The target is a thioredoxin family protein from an Armatimonadota bacterium, possibly a single domain of it. Its binding site consists mostly of loops, with a few helix and strand residues alongside.

Target sequence: MRIEVIEVEPPCKKCKALLENARRAVEEAGLKAEVVKINALSEKAFQKYGLLLVPALDIDGVVVSQGKVLRAGQIAKLLGGKAR

The binder is an antibody Fv, which starts as: VH: EVQLQQSGPELVQPGASVKISCKTSGYTFTSFAMHWVKQSHGKSLEWIGGIIPAIGGASYKQSFKDKATLTVDKSSSTAYMELNSLTSEDSAVYYCATELFEYWGQGTLVTVSA VL: DILLTQSPAILSVSPGERVSFSCRASQSIFDSLHWFQQRINGSPRLLIEYASNSASGIPSRFSGSGSGTDFTLTINSVESEDIADYYCQQVLGNPMTFGSGTKLEIK

Binder residues are marked HC (heavy chain) or LC (light chain) and numbered sequentially along each chain; unmarked residues belong to the target. All structures and binding outcomes here are computed, and none has been tested experimentally.

Initially, HC CDR2 covers Leu41, Phe46 and Leu51, both CDR3 loops surround Leu53, and the LC meets Gln66, Gly67 and Lys68. Each round is compared with the parent sequence, the best design up to that point.

## Round 1: HC 50 and LC 30

Aspartate in place of HC Gly50, with leucine in place of LC Phe30, is predicted to weaken binding greatly. The original residues only graze Leu51 and Val64, respectively, and the variant cannot be placed reliably on the target. A charge beside greasy Leu51 may be costly, but the swaps are not separated. Both are dropped.

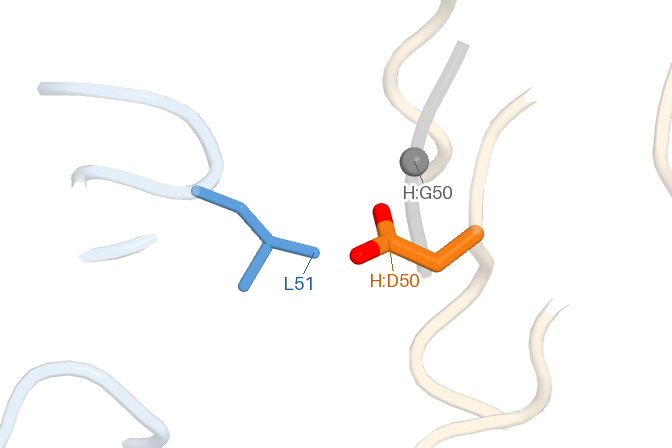
Aspartate (orange) in place of HC Gly50 (gray), with target Leu51 (blue). In every panel, a dashed line is a polar contact in that particular model; the text follows the consensus of the predictions, so the two can differ.

## Round 2: HC 55 and LC 96

Tyrosine in place of HC Ile55 and leucine in place of LC Met96 weaken predicted binding. In the parent sequence, the isoleucine rests against Glu43 and Phe46, and the methionine against Leu53. The variant's position is too uncertain to show whether the bulky ring or the branched leucine fits poorly. Neither is kept.

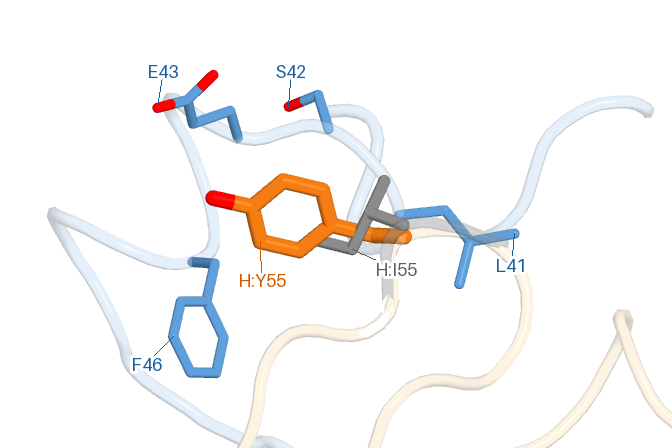
Tyrosine in place of HC Ile55, with target Leu41, Ser42, Glu43 and Phe46.

## Round 3: HC 57 and LC 94

Lysine in place of HC Gly57, together with isoleucine in place of LC Asn94, is predicted to strengthen binding. The lysine lies against Phe46, which glycine hardly reached. The isoleucine gives up a hydrogen bond to the Leu51 backbone and only brushes that residue. Packing also fades between HC Ala33 and Leu51, HC Ser59 and Phe46, and LC Asp31 and Lys68.

Covering Phe46 with lysine's long aliphatic stem may outweigh these losses, though neither swap can be credited alone. Both enter the parent sequence.

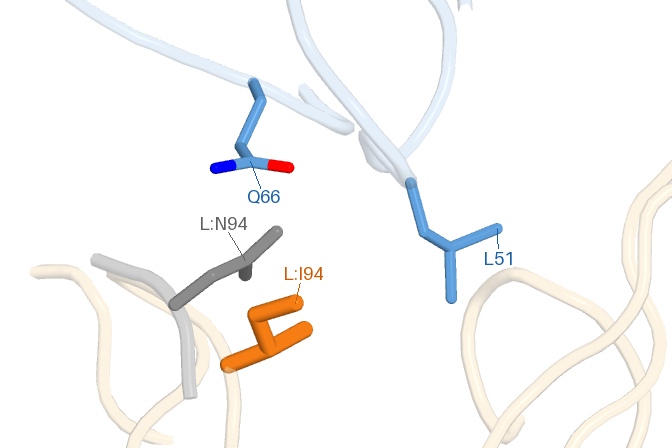
Isoleucine in place of LC Asn94, with target Leu51 and Gln66.

## Round 4: LC 93

With serine in place of LC Gly93, predicted binding is essentially unchanged. Glycine skims Gln66, while serine finds no lasting partner on the target, so its hydroxyl seems to add little. Glycine stays.

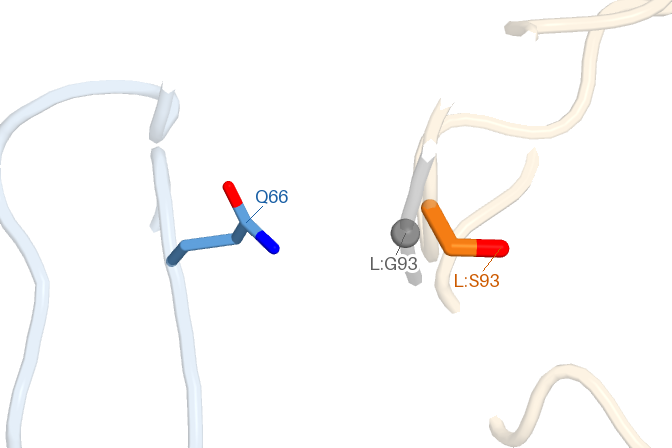
Serine in place of LC Gly93, with target Gln66.

## Round 5: HC 52 and HC 57

Leucine in place of both HC Ile52 and HC Lys57 is predicted to leave binding about level. HC Leu52 keeps Phe46 and Leu51 but loses Leu41, which HC Ile55 picks up. HC Leu57 still covers Phe46 and also meets Glu43. The same hydrophobic patch remains covered, which may explain the tie. The parent sequence stands.

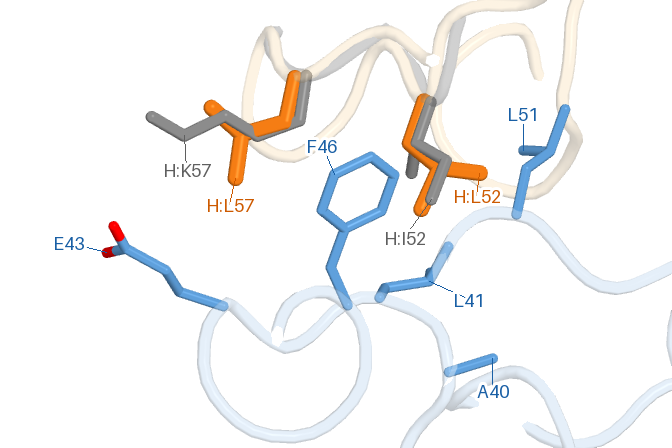
Leucines in place of HC Ile52 and HC Lys57, with target Leu41, Glu43, Phe46 and Leu51.

## Round 6: HC 33 and HC 99

Predicted binding weakens sharply with valine in place of HC Ala33 and isoleucine in place of HC Glu99. The alanine only just reaches Leu51, whereas the glutamate leans on Leu53 and hydrogen-bonds to the Val54 backbone. No dependable arrangement emerges for the variant. Isoleucine's side chain cannot make that bond, a plausible cause, although the valine may also crowd the site. Both swaps are discarded.

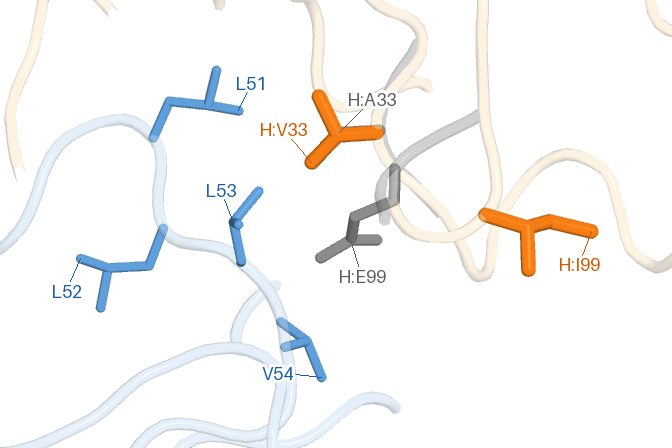
Isoleucine in place of HC Glu99 and valine in place of HC Ala33, laid onto the earlier design's pose, with target Leu51 through Val54.

## Round 7: HC 50

Isoleucine in place of HC Gly50 is predicted to weaken binding severely. Glycine's slight contact with Leu51 gives way to a complex that cannot be modelled with confidence. Since a hydrophobic swap fares badly here on its own, as aspartate did in a pair, lack of room seems a likelier problem than charge. Glycine is retained.

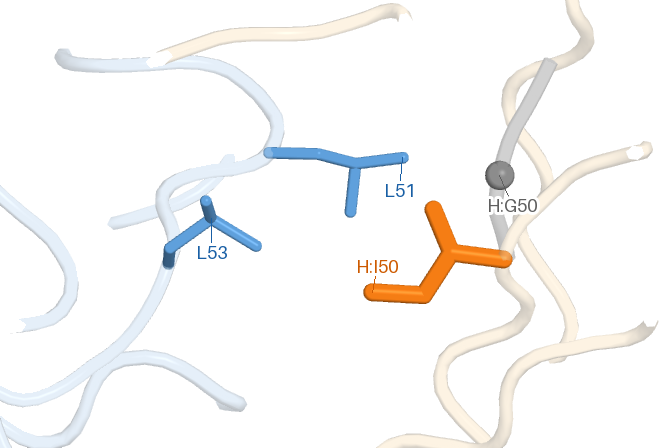
Isoleucine in place of HC Gly50, with target Leu51 and Leu53.

## Round 8: HC 31 and LC 92

Arginine in place of HC Ser31 and alanine in place of LC Leu92 strengthen predicted binding. Serine sat at the fringe of Val8 and Leu41; the longer arginine reaches Pro10, lying against it and hydrogen-bonding to its backbone. LC Ala92 preserves leucine's hydrogen bond to Gln66, which uses the binder's backbone, and LC Ile94 settles against Leu51.

The new hold on Pro10 is an attractive explanation, but the smaller alanine could contribute too. Both are carried forward.

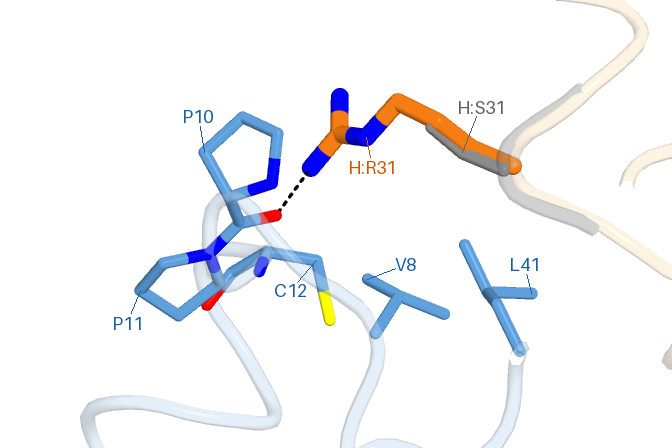
Arginine in place of HC Ser31, with target Val8, Pro10 and Leu41.

## Round 9: HC 50 and HC 100

Valine in place of HC Gly50, paired with glutamine in place of HC Leu100, brings a large drop in predicted binding. The glycine lies just within reach of Leu51, and the leucine contacts Leu53 and Gly67. The variant has no trustworthy placement. Valine may crowd the site as isoleucine seemed to, so the cost of a polar amide beside Leu53 remains unknown. Neither swap is adopted.

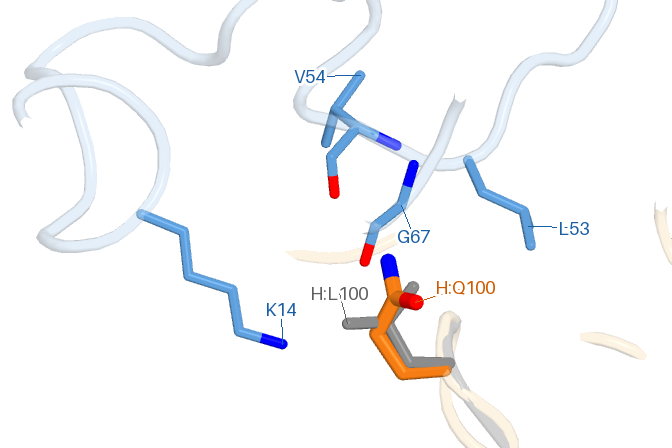
Glutamine in place of HC Leu100, laid onto the earlier design's pose, with target Leu53, Val54 and Gly67.

## Round 10: HC 31 and HC 55

Isoleucine in place of HC Arg31 and arginine in place of HC Ile55 are predicted to weaken binding substantially. The first removes the side chain that hydrogen-bonds to Pro10; the second puts a long, charged group where isoleucine fits against Ser42, Glu43 and Phe46. Either could be responsible, and the modelled complex is too uncertain to tell. The parent sequence is unchanged.

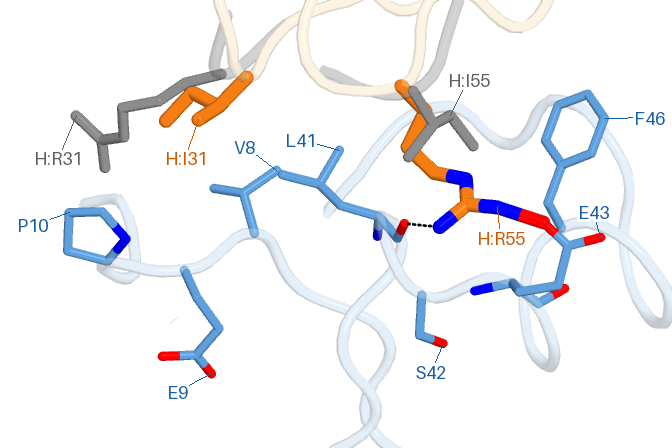
Arginine in place of HC Ile55 and isoleucine in place of HC Arg31, with target Pro10, Ser42, Glu43 and Phe46.

## Round 11: LC 50

Tryptophan in place of LC Tyr50 weakens predicted binding. Both rings lie against Gly67 and Lys68, but tryptophan lacks tyrosine's hydrogen bonds to the backbone of Gln66 and Gly67. The bond from LC Ala92 to Gln66 disappears too, suggesting that the larger ring disturbs this edge of the interface. Tyrosine remains.

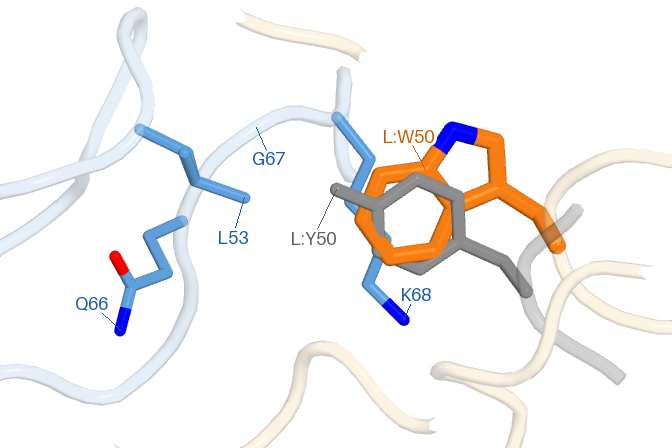
Tryptophan in place of LC Tyr50, with target Gln66, Gly67 and Lys68.

## Round 12: LC 32

Aspartate in place of LC Ser32 is predicted to strengthen binding. Serine has no consistent target contact, while aspartate forms a salt bridge with Lys68, next to the one from LC Asp31. This swap is made alone, and the added charge pairing is the likely source of the gain. It joins the parent sequence.

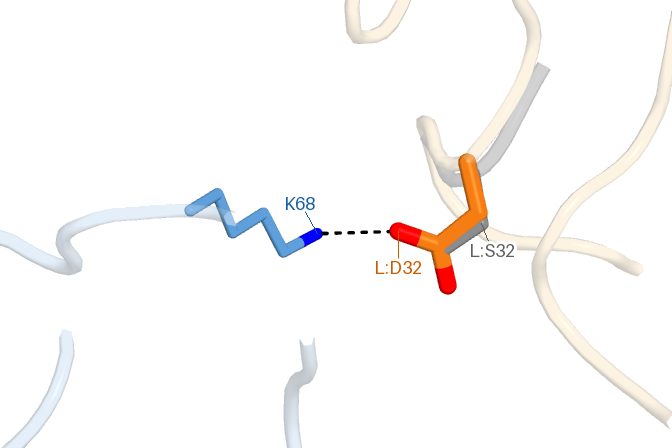
Aspartate in place of LC Ser32, with target Lys68.

## Round 13: LC 50

Asparagine in place of LC Tyr50 makes no appreciable difference to predicted binding. It touches Lys68 but loses tyrosine's packing against Gly67 and its hydrogen bonds to Gln66 and Gly67. The contacts do not explain why this costs so little, and they caution against calling those bonds essential. Tyrosine is kept.

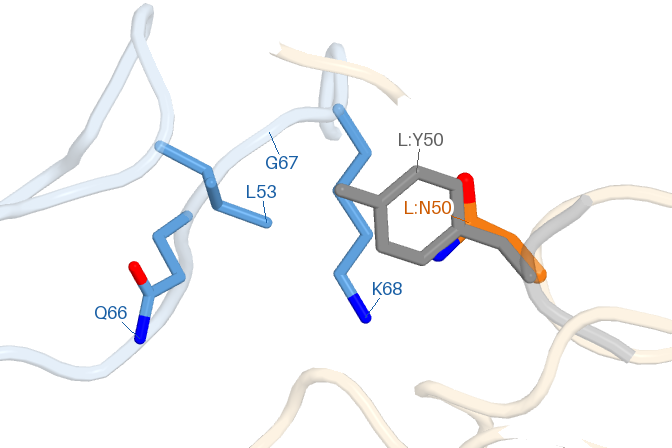
Asparagine in place of LC Tyr50, with target Gln66, Gly67 and Lys68.

## Round 14: HC 101

With isoleucine in place of HC Phe101, predicted binding weakens dramatically. Phenylalanine only grazes Leu53 and isoleucine makes no stable target contact, but the effects spread. HC Glu99 and HC Leu100 both lose Leu53, and the hydrogen bond to Val54 goes.

New packing of LC Asp32 with Lys68, LC Tyr50 with Lys14 and LC Ile94 with Leu52 does not compensate. The ring probably supports the shape of HC CDR3, and it stays.

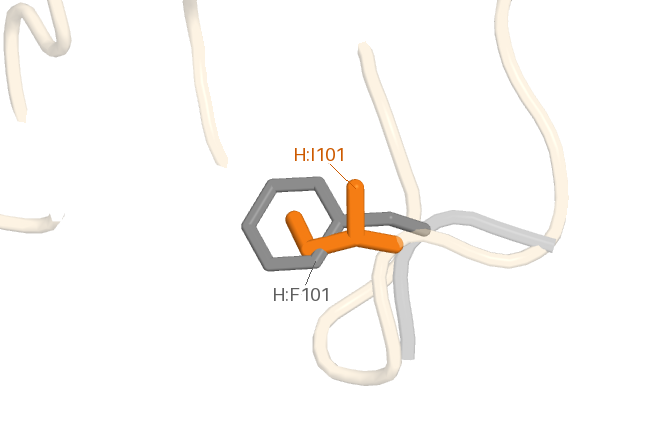
Isoleucine in place of HC Phe101, with the old binder laid onto the new pose and no target residue close enough to draw.

## Round 15: LC 50

Phenylalanine in place of LC Tyr50 is predicted to weaken binding. The ring still meets Gly67 and Lys68, but without the hydroxyl, the bonds to the Gln66 and Gly67 backbone vanish. Asparagine loses them without penalty, so the cost may come from holding a bulky ring against polar backbone it cannot bond to, which would also fit tryptophan. The swap is dropped.

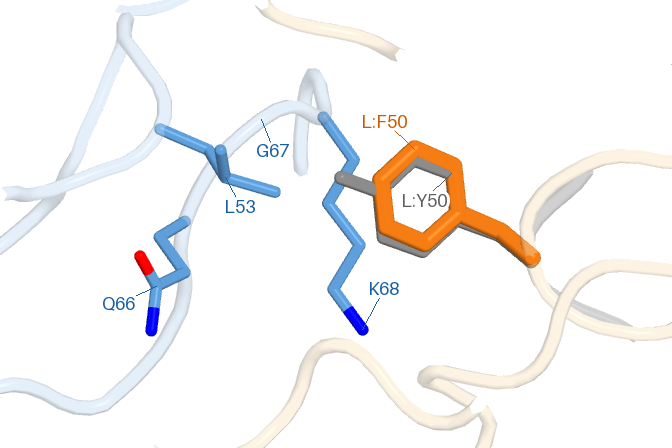
Phenylalanine in place of LC Tyr50, with target Gln66, Gly67 and Lys68.

## The resulting design

The best design overall comes from round 12: VH: EVQLQQSGPELVQPGASVKISCKTSGYTFTRFAMHWVKQSHGKSLEWIGGIIPAIGKASYKQSFKDKATLTVDKSSSTAYMELNSLTSEDSAVYYCATELFEYWGQGTLVTVSA VL: DILLTQSPAILSVSPGERVSFSCRASQSIFDDLHWFQQRINGSPRLLIEYASNSASGIPSRFSGSGSGTDFTLTINSVESEDIADYYCQQVAGIPMTFGSGTKLEIK

It carries HC Arg31, HC Lys57, LC Asp32, LC Ala92 and LC Ile94. Its predicted binding is much stronger than the start's, with moderate confidence in the modelled interface.

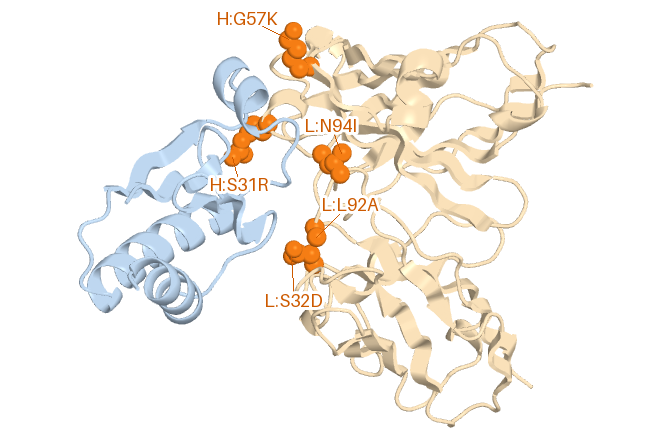
The whole final complex, with the target pale blue, the binder pale orange and side chains that differ from the start as orange spheres.

## What the target wants

The predictions favor a hydrophobic center. HC Ile52, HC Ala54 and HC Ile55 cover the Leu41 and Phe46 patch, with HC Ile52, HC Trp47 and LC Ile94 meeting Leu51. HC Leu100, LC Val91 and LC Met96 surround Leu53.

Around this, they favor polar side chains that reach the target's backbone: HC Glu99 to Val54, HC Arg31 to Pro10, and LC Tyr50 to Gln66 and Gly67, although asparagine does about as well at LC 50. Complementary charges complete the rim, with LC Asp31 and LC Asp32 facing Lys68, LC Glu49 facing Lys14, and HC Lys57 facing Glu43 while covering Phe46. Of these, only LC Asp32 is tested alone.

The predictions argue against adding a side chain at HC Gly50, trading the HC Phe101 ring for isoleucine, or putting phenylalanine or tryptophan at LC 50. Larger residues at HC 55 and swaps at HC 99 or HC 100 also look risky, though that evidence comes only from paired swaps.